The starting design was an antibody Fv modelled against a DUF4242 domain-containing protein from a Chloroflexota bacterium. All structures and binding outcomes described here came from computation, not from measurement.

Target: MLFLVEASVDAANTAALDTLFDAFRRDAARAAGELVEVHVSRNLNRAYVVIEHTDGLGLEATLREQLTFESIDQVRLVGAELADVKAVRGEARFLVEWDFPPTLTMETYLARKKEKAPLYAQIPEVTFLRTYVREDMVKCLCFYDGPDSAAVCRARDIVGAPVHRLSELQGAPVNVG

Starting design: VH: QVQLQQSRAELARPGASVKMSCKASGYTFTDSVIQWVKQRPGQALEWIGYINLSLDITKNNQKFKDKATLTADKSSSTAYMQLSSLTSDDSAVYYCARQEGLEQYWGQGTTLTVSS VL: DIVLTQSPAILSVTPGDSVSLSCRASQSVNQELHWYQQRSHESPRLLITYADILVSGIPSRFSGNGSGTDFTLNINSVETEDFGMYFCQQEYLLPLTFGGGTKLEIK

The predicted pose of the binder on its target:
């Protein structure tokens, strides 16, 4: 199972991000989970953390022992394989969030996405990387690579997907080890 | 094959209540969103609300919050709509509809006539 | 509430004509717009979903386009079974709303 942790952060600089990433990795492992990826907004005030865990039991309680965060929610990975995500680090430059209308189901979302996905060929300078969809259908988080945020917005227009929030992501710290 | 069978036509007096049913067959009821729609003769459709059985969420159009109550019985695969404090403005055909992927299935409609 | 304005209210045509029906939203609904057909004394039938996706089992003479506030349903070579009411519906914000409809009738 996959879980999305969202946190407000107050990192003074990029070196403070390594400490934050190490804290999430350590505490995910303490909770018997595995850190999949961590992203921080370029303005260094928000973190998005994906953790794999067998059943989610005790995960939140363990993380809150040493970490402060706003939410933890179960998500589904769409458009990529988990093993590939774990092998590839720091590739996402942009995050788009879409807050779902209440009538949207997972089945309808996936069917719509399949019908619209070929349209990305119309804007080859933008790469759709992967999506995390909250299992409660509150929102999705779509990761992109591209030259700038305007290009990502054009890609969203082409595939007919709303943009409620767009964040440029700070590049992932290099952590060889 | 997906089927939505609605209850038969209702005749009611002003001030009464009625409860309509929408019985589903040919799909997993608990994975669905059931919507309810009102249509007076020769008029446009009005959205009443929905029940999302997967997430256990019910939401009404504000217009109908004191008029319509949406419920479901998962064991009988039946959605219900209760209309209360009936007036002549409630005389209409009422539809239930289910979304499945990019397709929709509609019940045949239940006609409500409110007369003194 | 998001208002959907359909035009024309009535469209009189001969079988074989090609037609376009308009739906305008009071604010952007992105592509969260659907088109329905309703024949006399029948339940509504979904034709086009998310502005331009043709629903399985709907004839290819139907197509949709648009984004934001302006949407069009196209019917190429109208057939006798196509006469009836056509409604647009937005799914962008609650409450969900429908347009007032366009009646397609035989001339």
């Amino acid at each position: 199972m996959l879980f999305l942790v969202e946190a407000s952060v107050d990192a003074a600089n990029t070196a403070a991000l390594d400490t934050l990433f190490d804290a999430f990795r350590r505490d995910a492992a303490r909770a018997a989970g595995e850190l999949v990826e961590v992203h921080v907004s370029r303005n260094l005030n928000r973190a998005y953390v994906v953790i794999e865990h067998t059943d989610g039991l005790g995960l939140e309680a363990t993380l809150r022992e040493q970490l402060t965060f706003e939410s933890i929610d179960q998500v589904r990975l769409v458009g990529a394989e988990l093993a590939d995500v774990k092998a590839v680090r720091g590739e996402a430059r942009f995050l788009v969030e879409w807050d779902f209308p209440p009538t949207l189901t997972m089945e309808t979302y996936l069917a719509r996405k399949k019908e619209k996905a070929p349209l990305y060929a119309q804007i080859p300078e933008v790469t759709f990387l992967r999506t995390y969809v909250r299992e409660d259908m509150v929102k999705c988080l779509c990761f992109y690579d591209g030259p700038d945020s305007a290009a990502v917005c054009r890609a969203r227009d082409i595939v007919g997907a709303p943009v409620h929030r767009l964040s440029e992501l700070q590049g992932a710290p290099v952590n060889v080890g | 094959q997906v089927q939505l069978q609605q209850s038969r036509a209702e005749l009611a007096r002003p001030g009464a209540s009625v409860k309509m049913s929408c019985k589903a067959s040919g799909y997993t009821f608990t994975d669905s969103v059931i919507q309810w729609v009102k249509q007076r003769p020769g008029q446009a459709l009005e959205w009443i609300g929905y029940i999302n059985l997967s997430l256990d969420i019910t939401k009404n159009n504000q217009k109908f919050k004191d008029k319509a109550t949406l419920t479901a019985d998962k064991s009988s695969s039946t959605a219900y709509m209760q209309l209360s404090s009936l007036t002549s403005d409630d005389s209409a055909v009422y539809y239930c509809a289910r979304q499945e992927g990019l397709e929709q299935y509609w019940g045949q409609g239940t006609t409500l006539t409110v007369s003194s | 509430d998001i208002v959907l304005t359909q035009s024309p209210a009535i469209l009189s045509v001969t079988p074989g004509d090609s037609v376009s029906l308009s739906c305008r939203a009071s604010q952007s609904v992105n592509q969260e717009l659907h088109w329905y057909q309703q024949r006399s004394h029948e339940s509504p039938r979904l034709l086009i979903t998310y502005a331009d996706i043709l629903v399985s089992g709907i004839p290819s003479r139907f197509s949709g386009n648009g984004s934001g506030t302006d949407f069009t349903l196209n019917i190429n070579s109208v057939e006798t079974e196509d006469f009836g009411m056509y409604f647009c519906q937005q799914e962008y914000l609650l409450p969900l709303t429908f347009g007032g409809g366009t009646k397609l009738e035989i001339k």

Heavy- and light-chain residues carry the prefixes H: and L:, while target residues have none. Numbering runs sequentially along each chain rather than following an antibody scheme.

The Fv sat across the target's P101–T105 loop and the helix that follows it. H:V33, H:Y50, L:E91 and L:L94 gathered around the loop. Along the helix, H:L102, L:Y50 and L:I53 provided packing, while L:E32 and L:D52 formed salt bridges with R112 and K116. H:E100 lay close to the like-charged E107. At the edges, H:L55 rested on D136 and M137, and L:N30 and L:Q31 reached P162 and G160.

The first step combined H:Y50W, H:N52V and L:N30T, and was predicted to bind worse than the start. In CDR-H2, tyrosine had hydrogen-bonded to the P102 backbone and packed against P102 and T103, whereas tryptophan kept only the P102 packing. The valine settled against P102, and the CDR-L1 threonine extended its position's contacts from P162 to G160 and A161, but the pose shifted. Losing the tyrosine hydroxyl may have mattered, although the three mutations could not be separated.

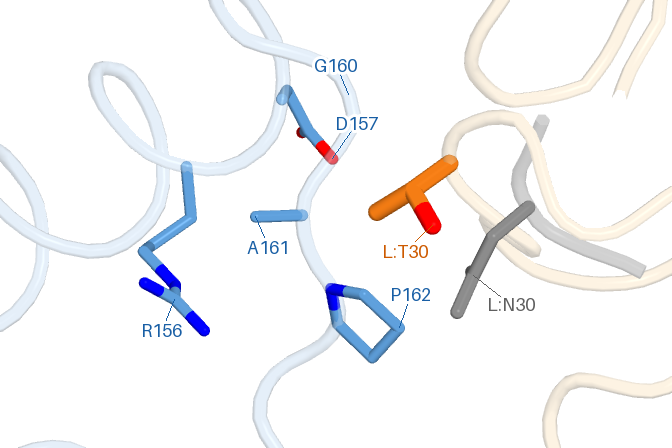
L:N30T is shown near G160, A161 and P162, with the old side chain gray, the new one orange and target residues blue. The close-ups each come from a single predicted structure, whose polar contacts are dashed; the discussion ignores those that don't recur across predictions.

Next came H:V33I in CDR-H1, which was predicted to bind better. Valine had touched T105, and isoleucine reached T103 as well. Its extra carbon probably filled space beside the threonines, whose methyl groups suit a nonpolar neighbor. This became the best design so far.

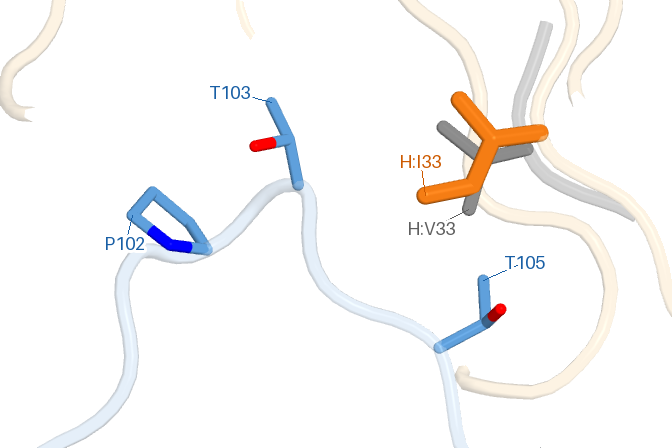
H:V33I is shown with P102, T103 and T105.

With H:G101P in CDR-H3, predicted binding was worse. Glycine had made backbone hydrogen bonds to E107 and T108, while proline only packed against them. Contacts from H:I33 to T105, H:L55 to D136 and L:Q31 to K116 also disappeared. Proline lacks a backbone NH and restricts a loop's shape, which may have been costly in this sequence. The glycine stayed.

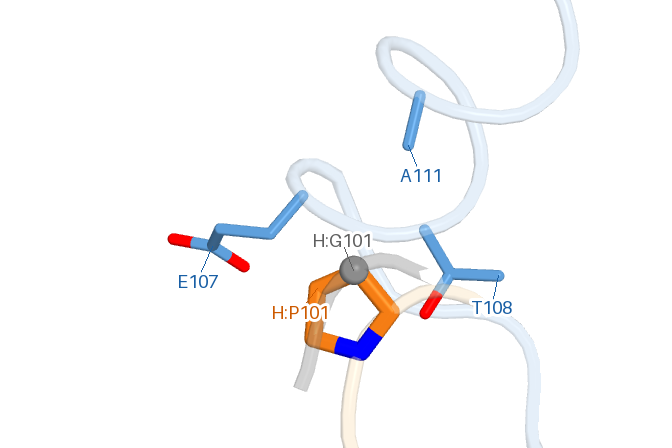
H:G101P is shown beside E107, T108 and A111.

The pair H:L55G and L:I53A was predicted to bind far worse and was dropped. The leucine had rested on D136, and the CDR-L2 isoleucine had lain against E115 and K116. Removing nonpolar bulk at two separate sites could have loosened the interface, but the variant could not be placed reliably on the target, so neither its contacts nor each mutation's share was known.

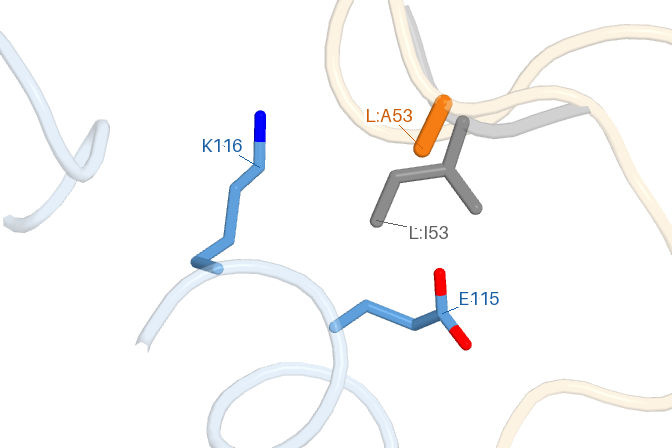
L:I53A is shown near E115 and K116, with the variant laid onto the earlier design's pose.

H:L102F with L:L96S was likewise predicted to bind far worse and was discarded. The CDR-H3 leucine had fitted against A111, R112 and E115, and the CDR-L3 leucine against T103. A rigid phenyl ring might have crowded the helix, or the small, polar serine might have left a gap by the loop. With no dependable model of this complex, both remained conjectures.

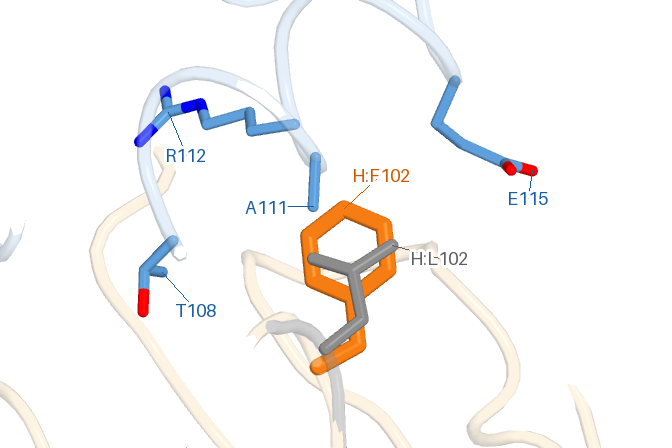
H:L102F is shown with T108, A111, R112 and E115.

For L:Y50P in CDR-L2, the prediction was worse binding. The tyrosine ring had spanned T108 and R112, but proline reached only R112. A new salt bridge joined H:R98 to E107, while L:Q31 lost its hydrogen bond to K116 and L:E91 its packing on T103. A broad ring seemed to suit this face of the helix, though proline may also have distorted the CDR. H:V33I remained the only mutation kept.

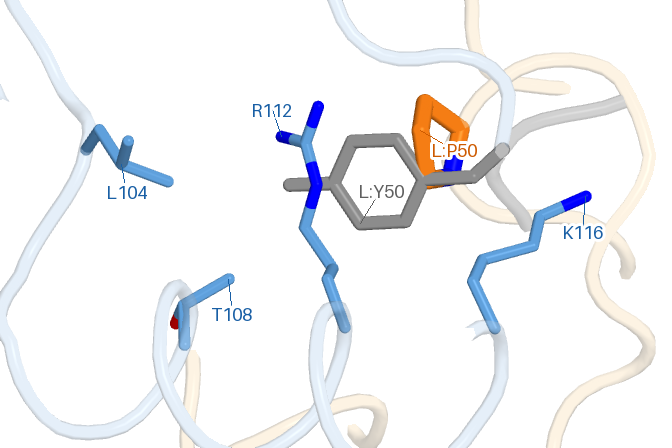
L:Y50P is shown with L104, T108, R112 and K116.

The following step paired H:G101P with H:Q104R and was predicted to bind better than the best design so far. Proline again gave up glycine's hydrogen bonds, this time packing only on E107, and L:Q31 again lost its bond to K116. However, H:Q99 gained a hydrogen bond to the T103 backbone, and H:E100 no longer sat close to E107.

Since proline alone had done worse, H:Q104R evidently made the difference in its presence. Neither glutamine nor arginine held a steady target contact there, so the effect was presumably indirect, perhaps through the shape or charge of CDR-H3. Both mutations were carried forward.

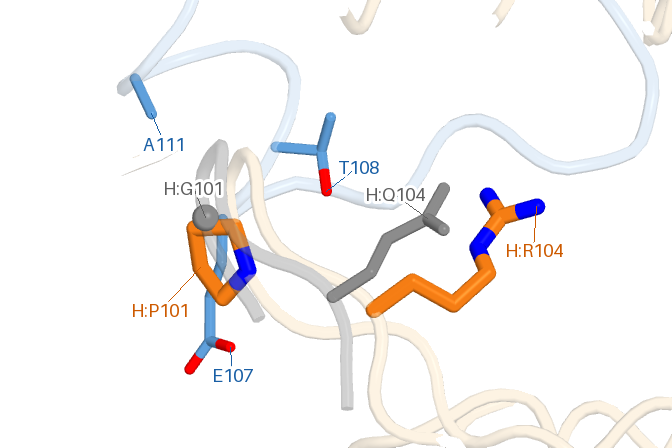
H:G101P and H:Q104R are shown with E107, T108 and A111.

H:L55R on its own was predicted to bind worse, so it was set aside. Arginine preserved the leucine's packing on D136 and added a hydrogen bond to the E135 backbone, while L:E91 stopped packing against T103. A positive side chain beside an acidic loop looked reasonable, and these contacts did not clearly explain the result.

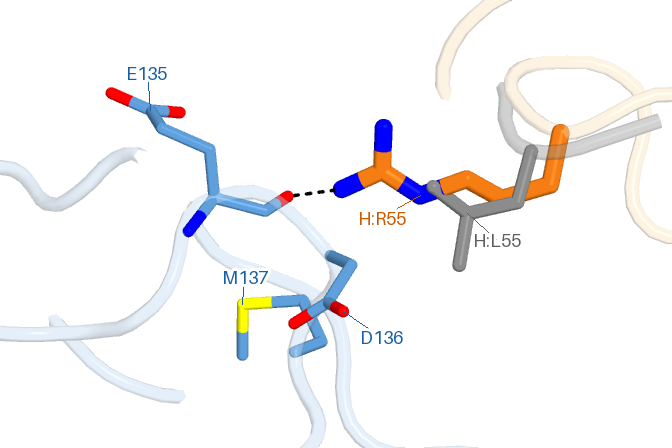
H:L55R is shown beside E135, D136 and M137.

Predicted binding was about the same after H:S32N in CDR-H1. Serine had made no lasting contact, and asparagine only grazed T105, probably too lightly to matter. The mutation was not kept.

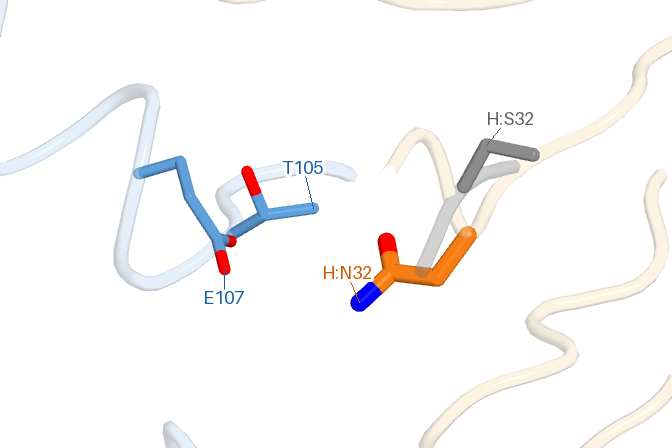
H:S32N is shown near T105 and E107.

Combining H:L55S with L:Y92L also left predicted binding essentially unchanged, and neither was adopted. Serine gave up the D136 contact, and H:Y50 lost its hydrogen bond to P102. In CDR-L3, tyrosine had brushed P101, P102 and H164, while leucine brushed just the prolines. Unless the effects cancelled, these contacts contributed little here.

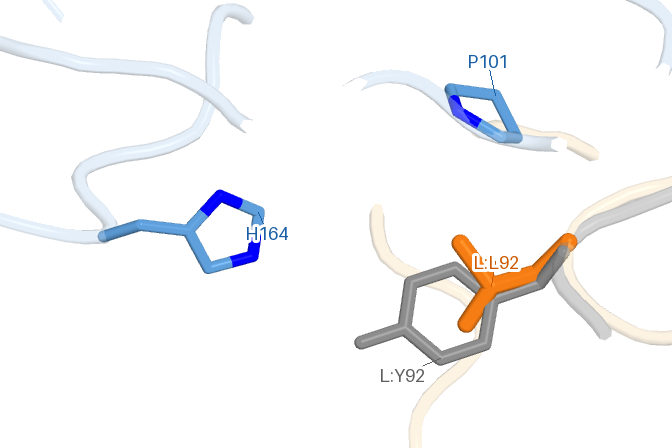
L:Y92L is shown near P101 and H164.

The step carrying H:L55R, H:D56G and L:Y92E was predicted to bind better. Arginine still packed on D136, as leucine had, and now hydrogen-bonded to the backbones of both E135 and D136. Neither aspartate nor glycine at H:56 steadily touched the target, and the glutamate made the same faint contacts as the tyrosine. L:E91 again lost its T103 packing.

Because arginine alone had done worse, at least one companion mutation was needed. Glycine may have freed CDR-H2 to position the arginine, or helped by removing a negative charge near an acidic loop, but its effect was never separated from that of L:Y92E. All three entered the best design so far.

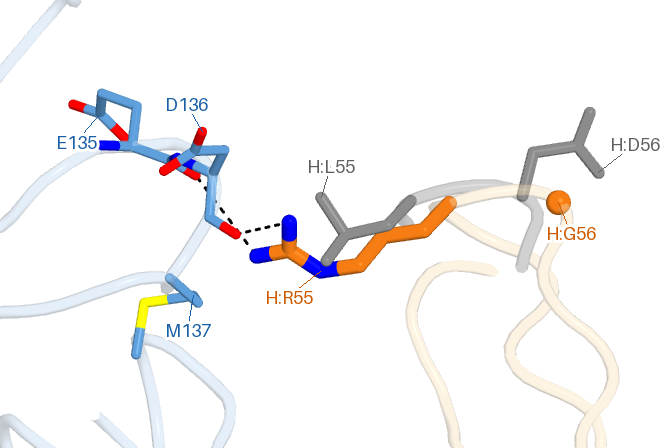
H:L55R and H:D56G are shown with E135, D136 and M137.

Making the reversion H:R55L together with L:E32D gave a design predicted to bind worse. Leucine lost the arginine's backbone hydrogen bonds and scarcely reached D136. In CDR-L1, glutamate had packed on P101 and formed a salt bridge with R112. Aspartate, with the same charge but one carbon fewer, lost the bridge and only skimmed P101. L:Q31 gained a hydrogen bond to R112 and L:L96 packed on T103, while H:L102 lost E115. Either mutation could have caused the decline, and neither was retained.

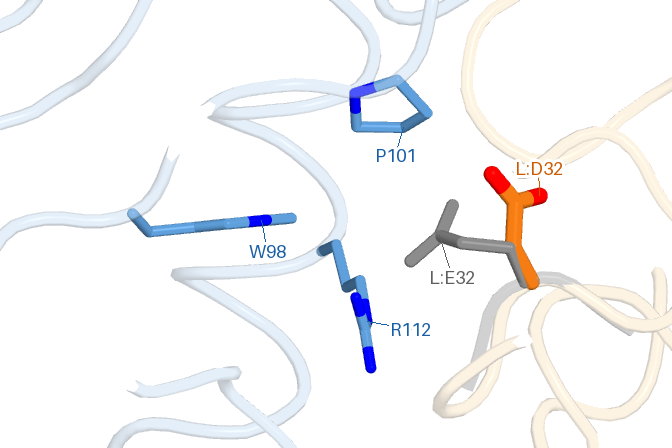
L:E32D is shown with W98, P101 and R112.

Worse binding was also predicted for L:E32L alone. Leucine packed against W98, P101 and P162, and L:Q31 regained its hydrogen bond to K116, but the salt bridge to R112 was gone. The added nonpolar contact apparently could not replace that charge pair. Together with the previous step, this suggested that the position needed both negative charge and reach, and glutamate stayed.

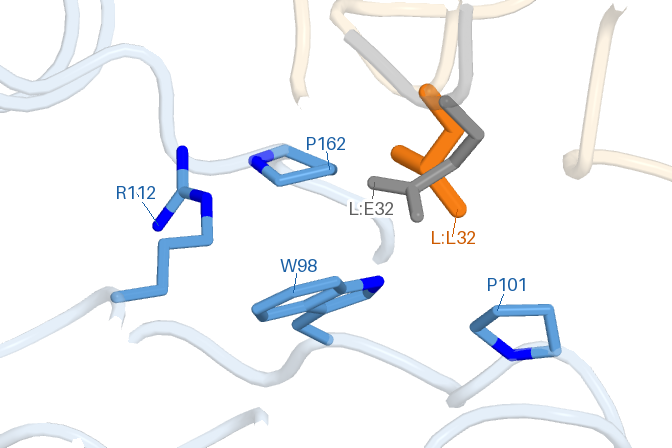
L:E32L is shown among W98, P101, R112 and P162.

L:L94I in CDR-L3 was predicted to bind about as well as the best design so far and was not taken up. Both isomers packed on P102, suggesting that the proline ring accepted either branching pattern.

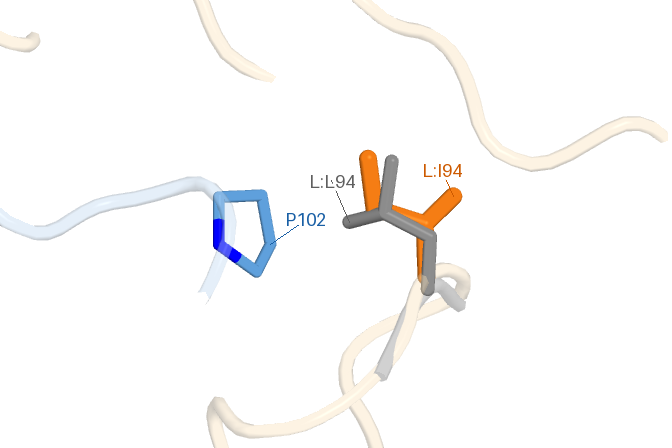
L:L94I is shown against P102.

The best design overall carried H:V33I, H:L55R, H:D56G, H:G101P, H:Q104R and L:Y92E. It was predicted to bind far better than the start, with a confidently modelled interface.

Final design: VH: QVQLQQSRAELARPGASVKMSCKASGYTFTDSIIQWVKQRPGQALEWIGYINLSRGITKNNQKFKDKATLTADKSSSTAYMQLSSLTSDDSAVYYCARQEPLERYWGQGTTLTVSS VL: DIVLTQSPAILSVTPGDSVSLSCRASQSVNQELHWYQQRSHESPRLLITYADILVSGIPSRFSGNGSGTDFTLNINSVETEDFGMYFCQQEELLPLTFGGGTKLEIK

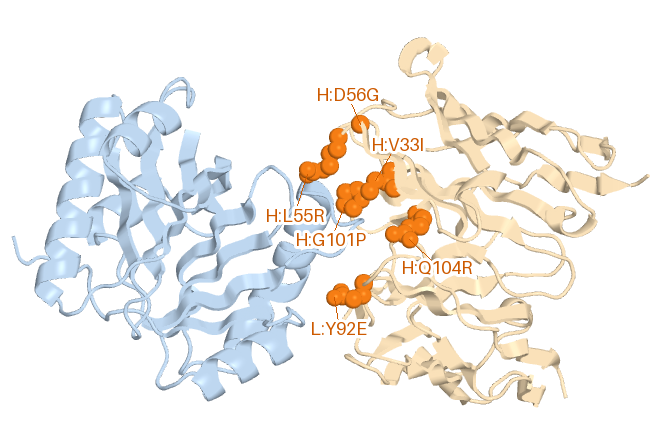
The final complex is shown with the target pale blue, the binder pale orange and side chains that differ from the start as orange spheres.

For this target, the predictions favored a binder that held both the P101–T105 loop and the adjoining helix. On the loop, that meant isoleucine at H:33 and tyrosine at H:50 against T103, leucine or isoleucine at L:94 against P102, and hydrogen bonds to T103 from H:Q99 and L:E91. On the helix, it meant glutamate at L:32 for R112, an aromatic ring at L:50, and retained packing from H:L102 and L:I53. The L:D52 salt bridge to K116 persisted but was never tested by mutation.

Two substitutions were favored only in company: proline at H:101 with H:Q104R, and arginine at H:55 with H:D56G and L:Y92E. The predictions argued against either alone, against trading the R112 salt bridge for nonpolar contact, and against proline at L:50. They were least favorable to the paired mutations that shrank H:L55 and L:I53, or that enlarged H:L102 while shrinking L:L96.